Mutating a minibinder against an NlpC/P60 domain-containing protein

The starting design is a helical minibinder of 71 residues, modelled against an NlpC/P60 domain-containing protein from Selenomonadales. All structures and changes in binding described here come from computation, not from experiment.

Target sequence: MINLNDLIGIPFKDGGRDLTGIDCWGLSCEVFSRYGITLPDYHISAMDTAKIGQQMIESECEWLEVTAPLPVPCLVVIRLACGSWANHVGVYIGSGKFIHAYSASGVCITRTYDPGWKNKIIGYYVPKG

Starting binder: SLERELEEFFKVLLDIGISEKRAKEIIEIMKKLEISAANIYALTVAYKKTGDKENILEFIRALEEQYRRAQ

Here is the predicted structure of the unmutated complex.
């Protein structure tokens, strides 16, 4: 079992990449790294929300959509507000739960069926290769 | 290819101690539910890198529940 408990409660920090403060992309990279998977080094600011979807489209790393039953880990791609691009990410960790660094709460676990989140999830993706 | 990914996943099932008969049943359910090569690849890669069978077991549970609902 991959342990993620030490990540819970880390404060949100735009551009953060360590255990003193981390953003949504940084948290996703850390979680995938614990599963032995290195994600691309996107320089995505959580406050520059238009770029997550754009980076995934423009990336040399191909992202492949997955559906239920979801593999662990897979990226949870989220649109928090109206816009042309996905602007938030987290990592599916099984049992209907994803872990993410959210600006209002820091690192927390949320259920995919949570009423505040379920309609904002755009899809689930894994990196190819 | 899907066939290659299913074959690799079959080996993973055997490696975690699932019988050949049971593993074949799981593969057939995956085919019926049209589990994508991408899904299978993700499971196999994670297992090969960590040795953690818990995600494989969770996937099997969810797969069989989804199959049961589809009946």
């Amino acid at each position: 079992m991959i342990n993620l408990n030490d990540l819970i409660g880390i404060p949100f920090k735009d551009g953060g990449r360590d255990l003193t403060g981390i953003d949504c992309w940084g948290l996703s990279c850390e979680v995938f790294s614990r599963y032995g998977i290195t994600l691309p080094d996107y320089h995505i600011s959580a406050m520059d929300t238009a770029k997550i979807g754009q980076q995934m489209i423009e990336s040399e790393c191909e992202w492949l959509e997955v559906t239920a039953p979801l593999p662990v880990p897979c990226l949870v791609v989220i649109r928090l507000a109206c816009g042309s691009w996905a602007n938030h990410v987290g990592v599916y960790i099984g049992s209907g739960k994803f872990i993410h660094a959210y600006s209002a709460s820091g690192v927390c676990i949320t259920r995919t069926y949570d009423p505040g989140w379920k309609n904002k999830i755009i899809g689930y993706y894994v990196p190819k290769g | 290819s899907l066939e290659r990914e299913l074959e690799e996943f079959f080996k993973v099932l055997l490696d975690i101690g699932i019988s050949e008969k049971r593993a074949k049943e799981i593969i057939e359910i995956m085919k019926k539910l049209e589990i994508s090569a991408a899904n299978i690849y993700a499971l196999t890669v994670a297992y090969k890198k960590t040795g953690d069978k818990e995600n494989i077991l969770e996937f099997i549970r969810a797969l069989e529940e989804q199959y049961r609902r589809a009946q």

The binder sits on the target mainly through helices 3 and 4. Its I35, F59, A62 and L63 gather around P69 in a target loop, while its N39 hydrogen-bonds to the backbone of target T67 and P69. Along helix 3, A38, A42, L43 and V45 cover the target's L64, V126, P71 and I37. Farther on, binder K49, T50, D52 and E54 reach the target's Y35, G36 and N-terminus. Each mutant is made from the reference, the best design so far, and compared with it. The starting design is the first reference.

1. The mutation is K to D at position 49, in helix 3, where the lysine rests against target G36. The mutant is predicted to bind more weakly, and the reference stays. No reliable bound structure emerges, so the new contacts are unknown. A carboxylate may be poorly suited to a spot near the target's backbone carbonyls.

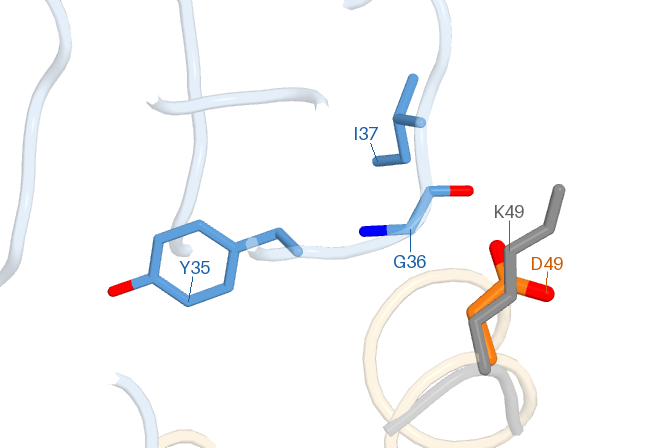
K to D at position 49 near target Y35, G36 and I37, with the old side chain in gray, the new one in orange and target residues in blue. Only one of the repeated predictions is pictured each time, with dashes for its possible hydrogen bonds; the text goes by what most predictions agree on, which may be fewer bonds.

2. Next is A to L at position 62, in helix 4, where the alanine touches target P69. The prediction puts this mutant about level with the reference, and it is not kept. The leucine still meets P69, and binder K49 picks up target Y35. There seems to be room for a larger nonpolar group here, but little reward for it.

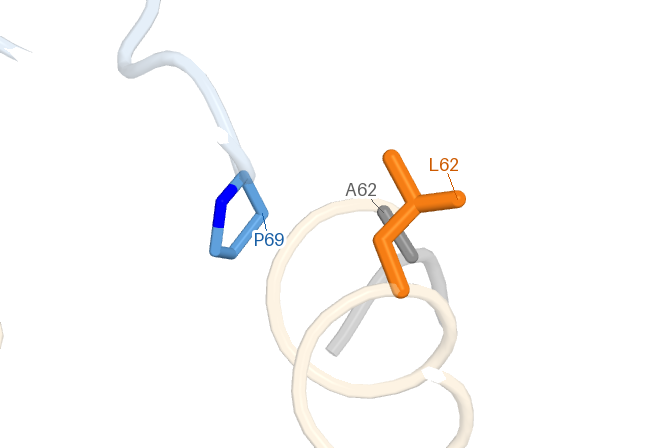
A to L at position 62, with target P69.

3. The same alanine beside target P69 changes again, A to K at position 62. This mutation is predicted to destabilize the complex and is dropped. The model cannot place the binder with confidence. Since leucine is tolerated, charge next to the nonpolar proline ring is a likelier problem than size alone.

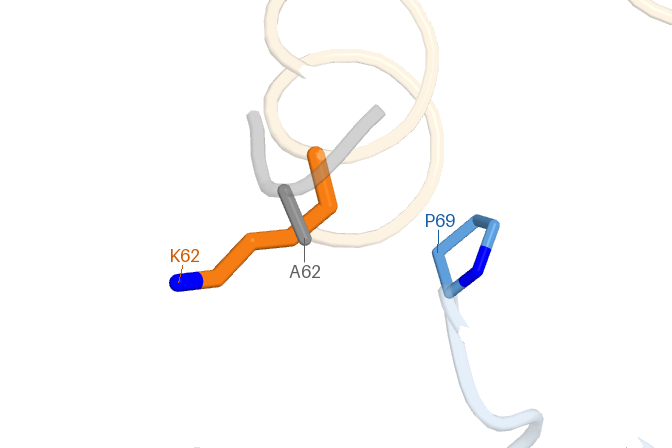
A to K at position 62, with target P69.

4. This mutant combines N to M at position 39 with L to W at position 63. The asparagine touches target V66 and hydrogen-bonds to the backbone of T67 and P69, and the leucine lies against P69. The pair scores far below the reference and is discarded. Its binding geometry is uncertain. Methionine cannot reproduce the amide's hydrogen bonds, and tryptophan may crowd the proline, but the two effects cannot be separated.

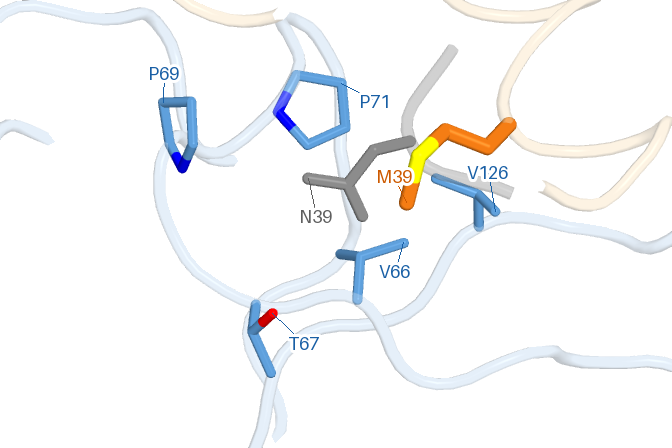
N to M at position 39, with target V66, T67, P69, P71 and V126.

5. L to P at position 43 comes together with F to E at position 59. The leucine covers target P71, and the phenylalanine covers target P69. Predicted binding is much weaker, so neither is kept. No dependable arrangement of the two chains is found. Proline tends to disrupt a helix, and glutamate puts a charge where an aromatic ring met a nonpolar surface; either could be responsible.

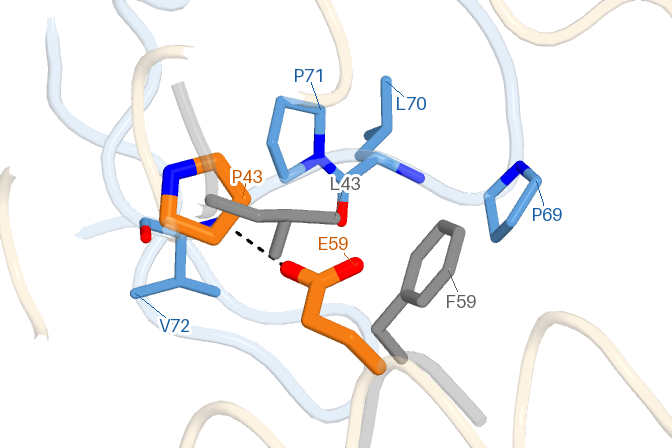
F to E at position 59 and L to P at position 43, with target P69, L70, P71 and V72.

6. The lysine against target G36 is replaced, K to L at position 49. Predicted stability is essentially unchanged, and the reference remains. Leucine keeps the G36 contact, and binder N55 gains a hydrogen bond to the backbone of target V72. The lysine's positive charge appears dispensable.

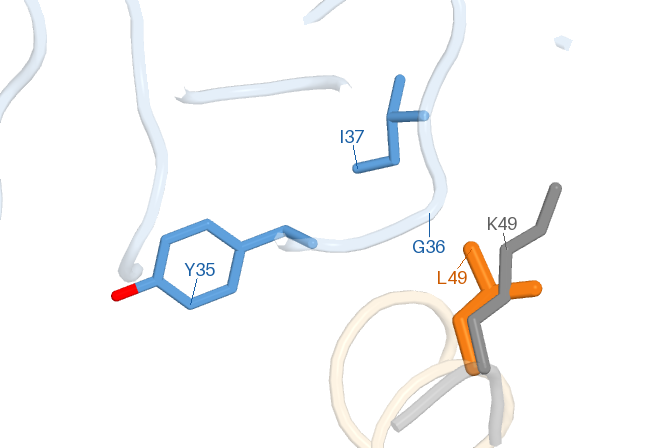
K to L at position 49, with target Y35, G36 and I37.

7. The mutation is A to Y at position 46, in helix 3, where the alanine only grazes target Y35, V72 and P73. It is predicted to stabilize the complex, and the mutant becomes the reference. The tyrosine lies against target I37, V72 and P73 and hydrogen-bonds to the P73 backbone. Binder N55 also bonds to the target's V72 backbone, while binder K49 and T50 lose their contacts with target G36, I2 and Y35. The ring probably fills a nonpolar hollow that alanine leaves empty, with a polar partner for its hydroxyl.

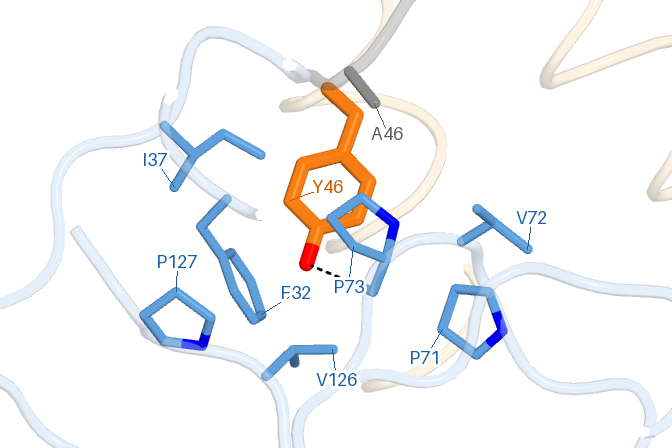
A to Y at position 46, with target F32, I37, P71, V72, P73, V126 and P127.

8. Here the change is Q to H at position 66, in helix 4, where the glutamine lightly brushes target A68 and P69. The mutant comes out behind in the prediction and is set aside. Histidine settles against P69, but binder L63 loses its hold on that residue. The new ring may displace a more useful contact.

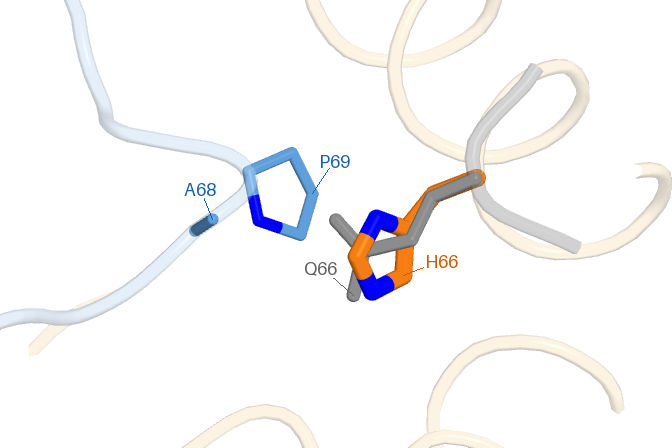
Q to H at position 66, with target A68 and P69.

9. This mutant carries Y to H at position 41, in helix 3. In the reference, the tyrosine contacts target L64 and K128 and hydrogen-bonds to the backbone of G129. The mutant is predicted to bind far more weakly and is not kept. Histidine hardly reaches K128. Binder Y46 shifts toward target Y35, losing I37, V72 and its hydrogen bond to P73. New contacts from binder N39 to target P71 and from binder Q66 to the target's A68 backbone do not compensate. In this background, the longer ring may help hold helix 3 in position.

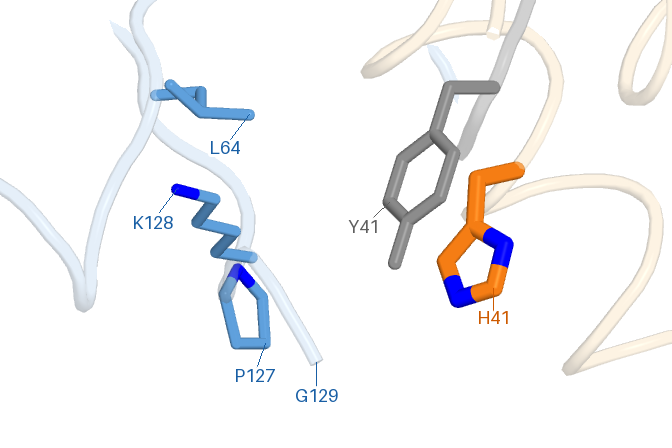
Y to H at position 41, with target L64, P127, K128 and G129.

10. Helix 4 receives F to V at position 59 and Q to E at position 66. The phenylalanine lies on target P69, and the glutamine skims A68 and P69. Together they are predicted to destabilize the complex severely, and the reference holds. The model gives no trustworthy placement. Valine offers less surface to the proline and glutamate brings a charge near it, though neither is tested alone.

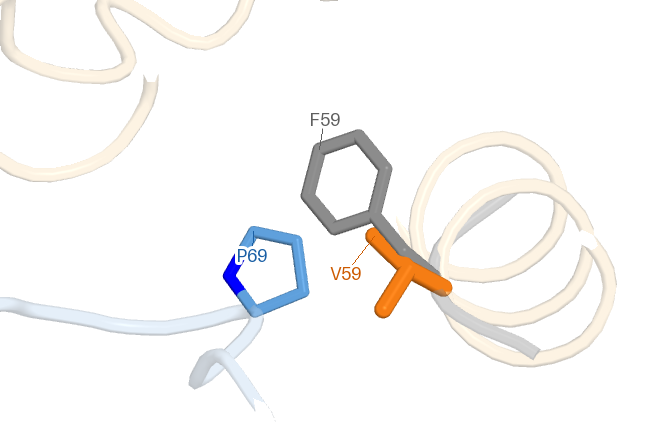
F to V at position 59, with the mutant laid onto the earlier design's pose beside target P69.

11. The mutation is L to I at position 63, another residue resting on target P69. It scores far below the reference and is dropped. Isoleucine still touches P69, so the contacts do not explain the loss. Branching close to the backbone may suit the helix or the local fit less well.

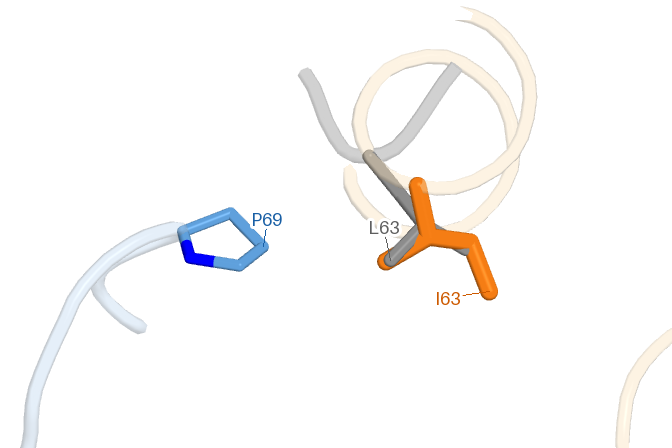
L to I at position 63, with target P69.

12. The glutamine at the fringe of target A68 and P69 changes, Q to I at position 66. Binding is predicted to weaken, and the reference stays. Isoleucine makes fuller contact with both residues, but binder Y46 moves toward target Y35 and gives up I37, V72 and the P73 hydrogen bond. As with histidine, closer packing at this edge seems to cost contacts elsewhere.

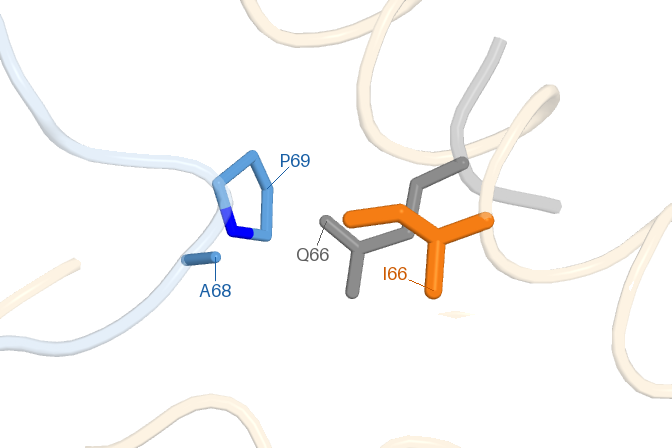
Q to I at position 66, with target A68 and P69.

13. N to K at position 39 is paired with A to E at position 62. The asparagine meets target V66 and bonds to the T67 and P69 backbone, while the alanine now only just reaches P69. The mutant falls far behind in the prediction and is discarded. How it would sit is unresolved. Both mutations bring charge to the proline-rich loop, and one removes the amide that bonds to it, but their shares of the loss are unknown.

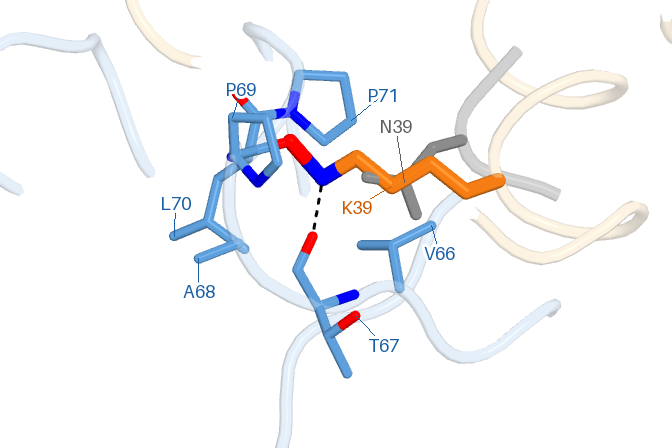
N to K at position 39, with target V66, T67, A68, P69, L70 and P71.

14. The mutation is K to N at position 49, where the reference's lysine has only a faint contact with target G129. The mutant is predicted to bind more tightly and becomes the reference, carrying Y46 and N49. Asparagine sits against target G36 and hydrogen-bonds to the backbone of Y35 and G36. Binder T50 regains target Y35 and binder Q66 bonds to the target's A68 backbone, while binder Y41 loses its bond to target G129. A short, neutral amide can donate hydrogen bonds to backbone carbonyls, which aspartate and leucine side chains cannot. That may explain the difference, although those two were tried before Y46 was present.

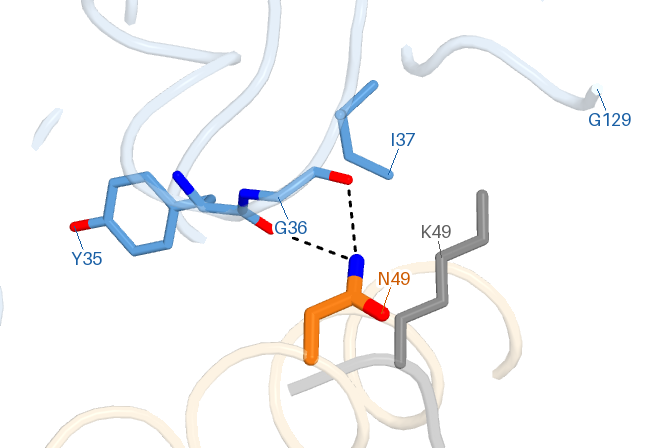
K to N at position 49, with target Y35, G36, I37 and G129.

15. This mutant has Y to E at position 41, where the tyrosine now leans on target K128. It is predicted to destabilize the complex greatly and is not kept. Glutamate makes only glancing contact with target G129 and forms no salt bridge to K128. Binder Y46 again slides toward target Y35, losing I37, V72 and the P73 hydrogen bond. Removing the ring may unsettle helix 3, and the acid may be repelled by the target's C-terminus.

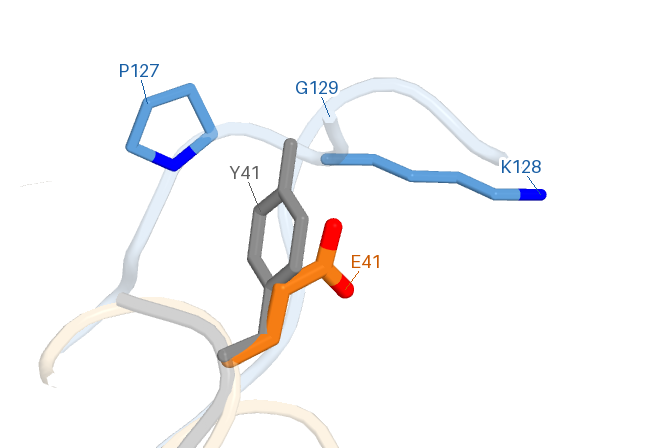
Y to E at position 41, with target P127, K128 and G129.

16. Y to H at position 41 is combined with T to V at position 44. The tyrosine contacts target K128, and the threonine, also in helix 3, has no consistent contact with the target. The pair scores above the reference and replaces it. Histidine only brushes target G129, and valine makes no lasting contact either. Binder A42 loses target P71, but binder Y46 adds target Y35 while keeping its other partners, unlike in mutants 9 and 15. Histidine alone did much worse in mutant 9, but that design lacked both N49 and V44. Either might help keep helix 3 seated, and neither new mutation can be credited separately.

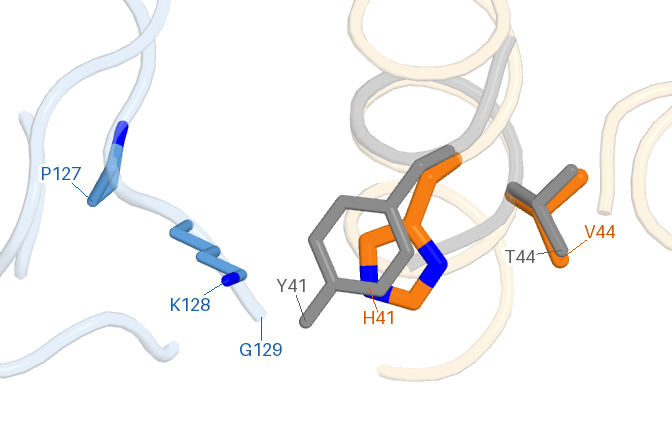
Y to H at position 41 and T to V at position 44, with target P127, K128 and G129.

Mutant 16 is the best design overall. It differs from the start by H41, V44, Y46 and N49, is predicted to bind far more tightly, and has a confidently modelled interface.

Final binder: SLERELEEFFKVLLDIGISEKRAKEIIEIMKKLEISAANIHALVVYYKNTGDKENILEFIRALEEQYRRAQ

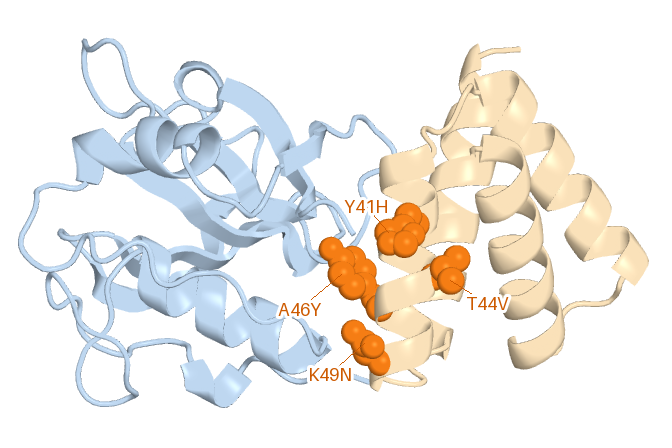
The whole final complex, with the target in pale blue, the binder in pale orange and the side chains that differ from the start as orange spheres.

Against this target, the predictions favor nonpolar cover for the proline-rich loop, combined with neutral hydrogen bonds to exposed backbone. Binder I35, F59 and L63 surround target P69, and binder L43 covers target P71. Even isoleucine is a poor substitute at 63. Binder position 46 favors a tyrosine that fills the space among target Y35, I37, V72 and P73 and bonds to the P73 backbone. Position 49 favors asparagine, which reaches the backbone of target Y35 and G36. The binder's other amides, N39, N55 and Q66, bond to the backbone of target P69, V72 and A68, respectively, although the case for N39, like that for L43 and F59, rests on paired mutations. Position 62 accepts alanine or leucine. Position 41 depends on context, with histidine favored only alongside V44 and N49. The predictions argue against charges near target P69, acids at binder positions 41 and 49, and histidine or isoleucine at 66. They also caution against any new contact that comes at the cost of binder Y46's fit.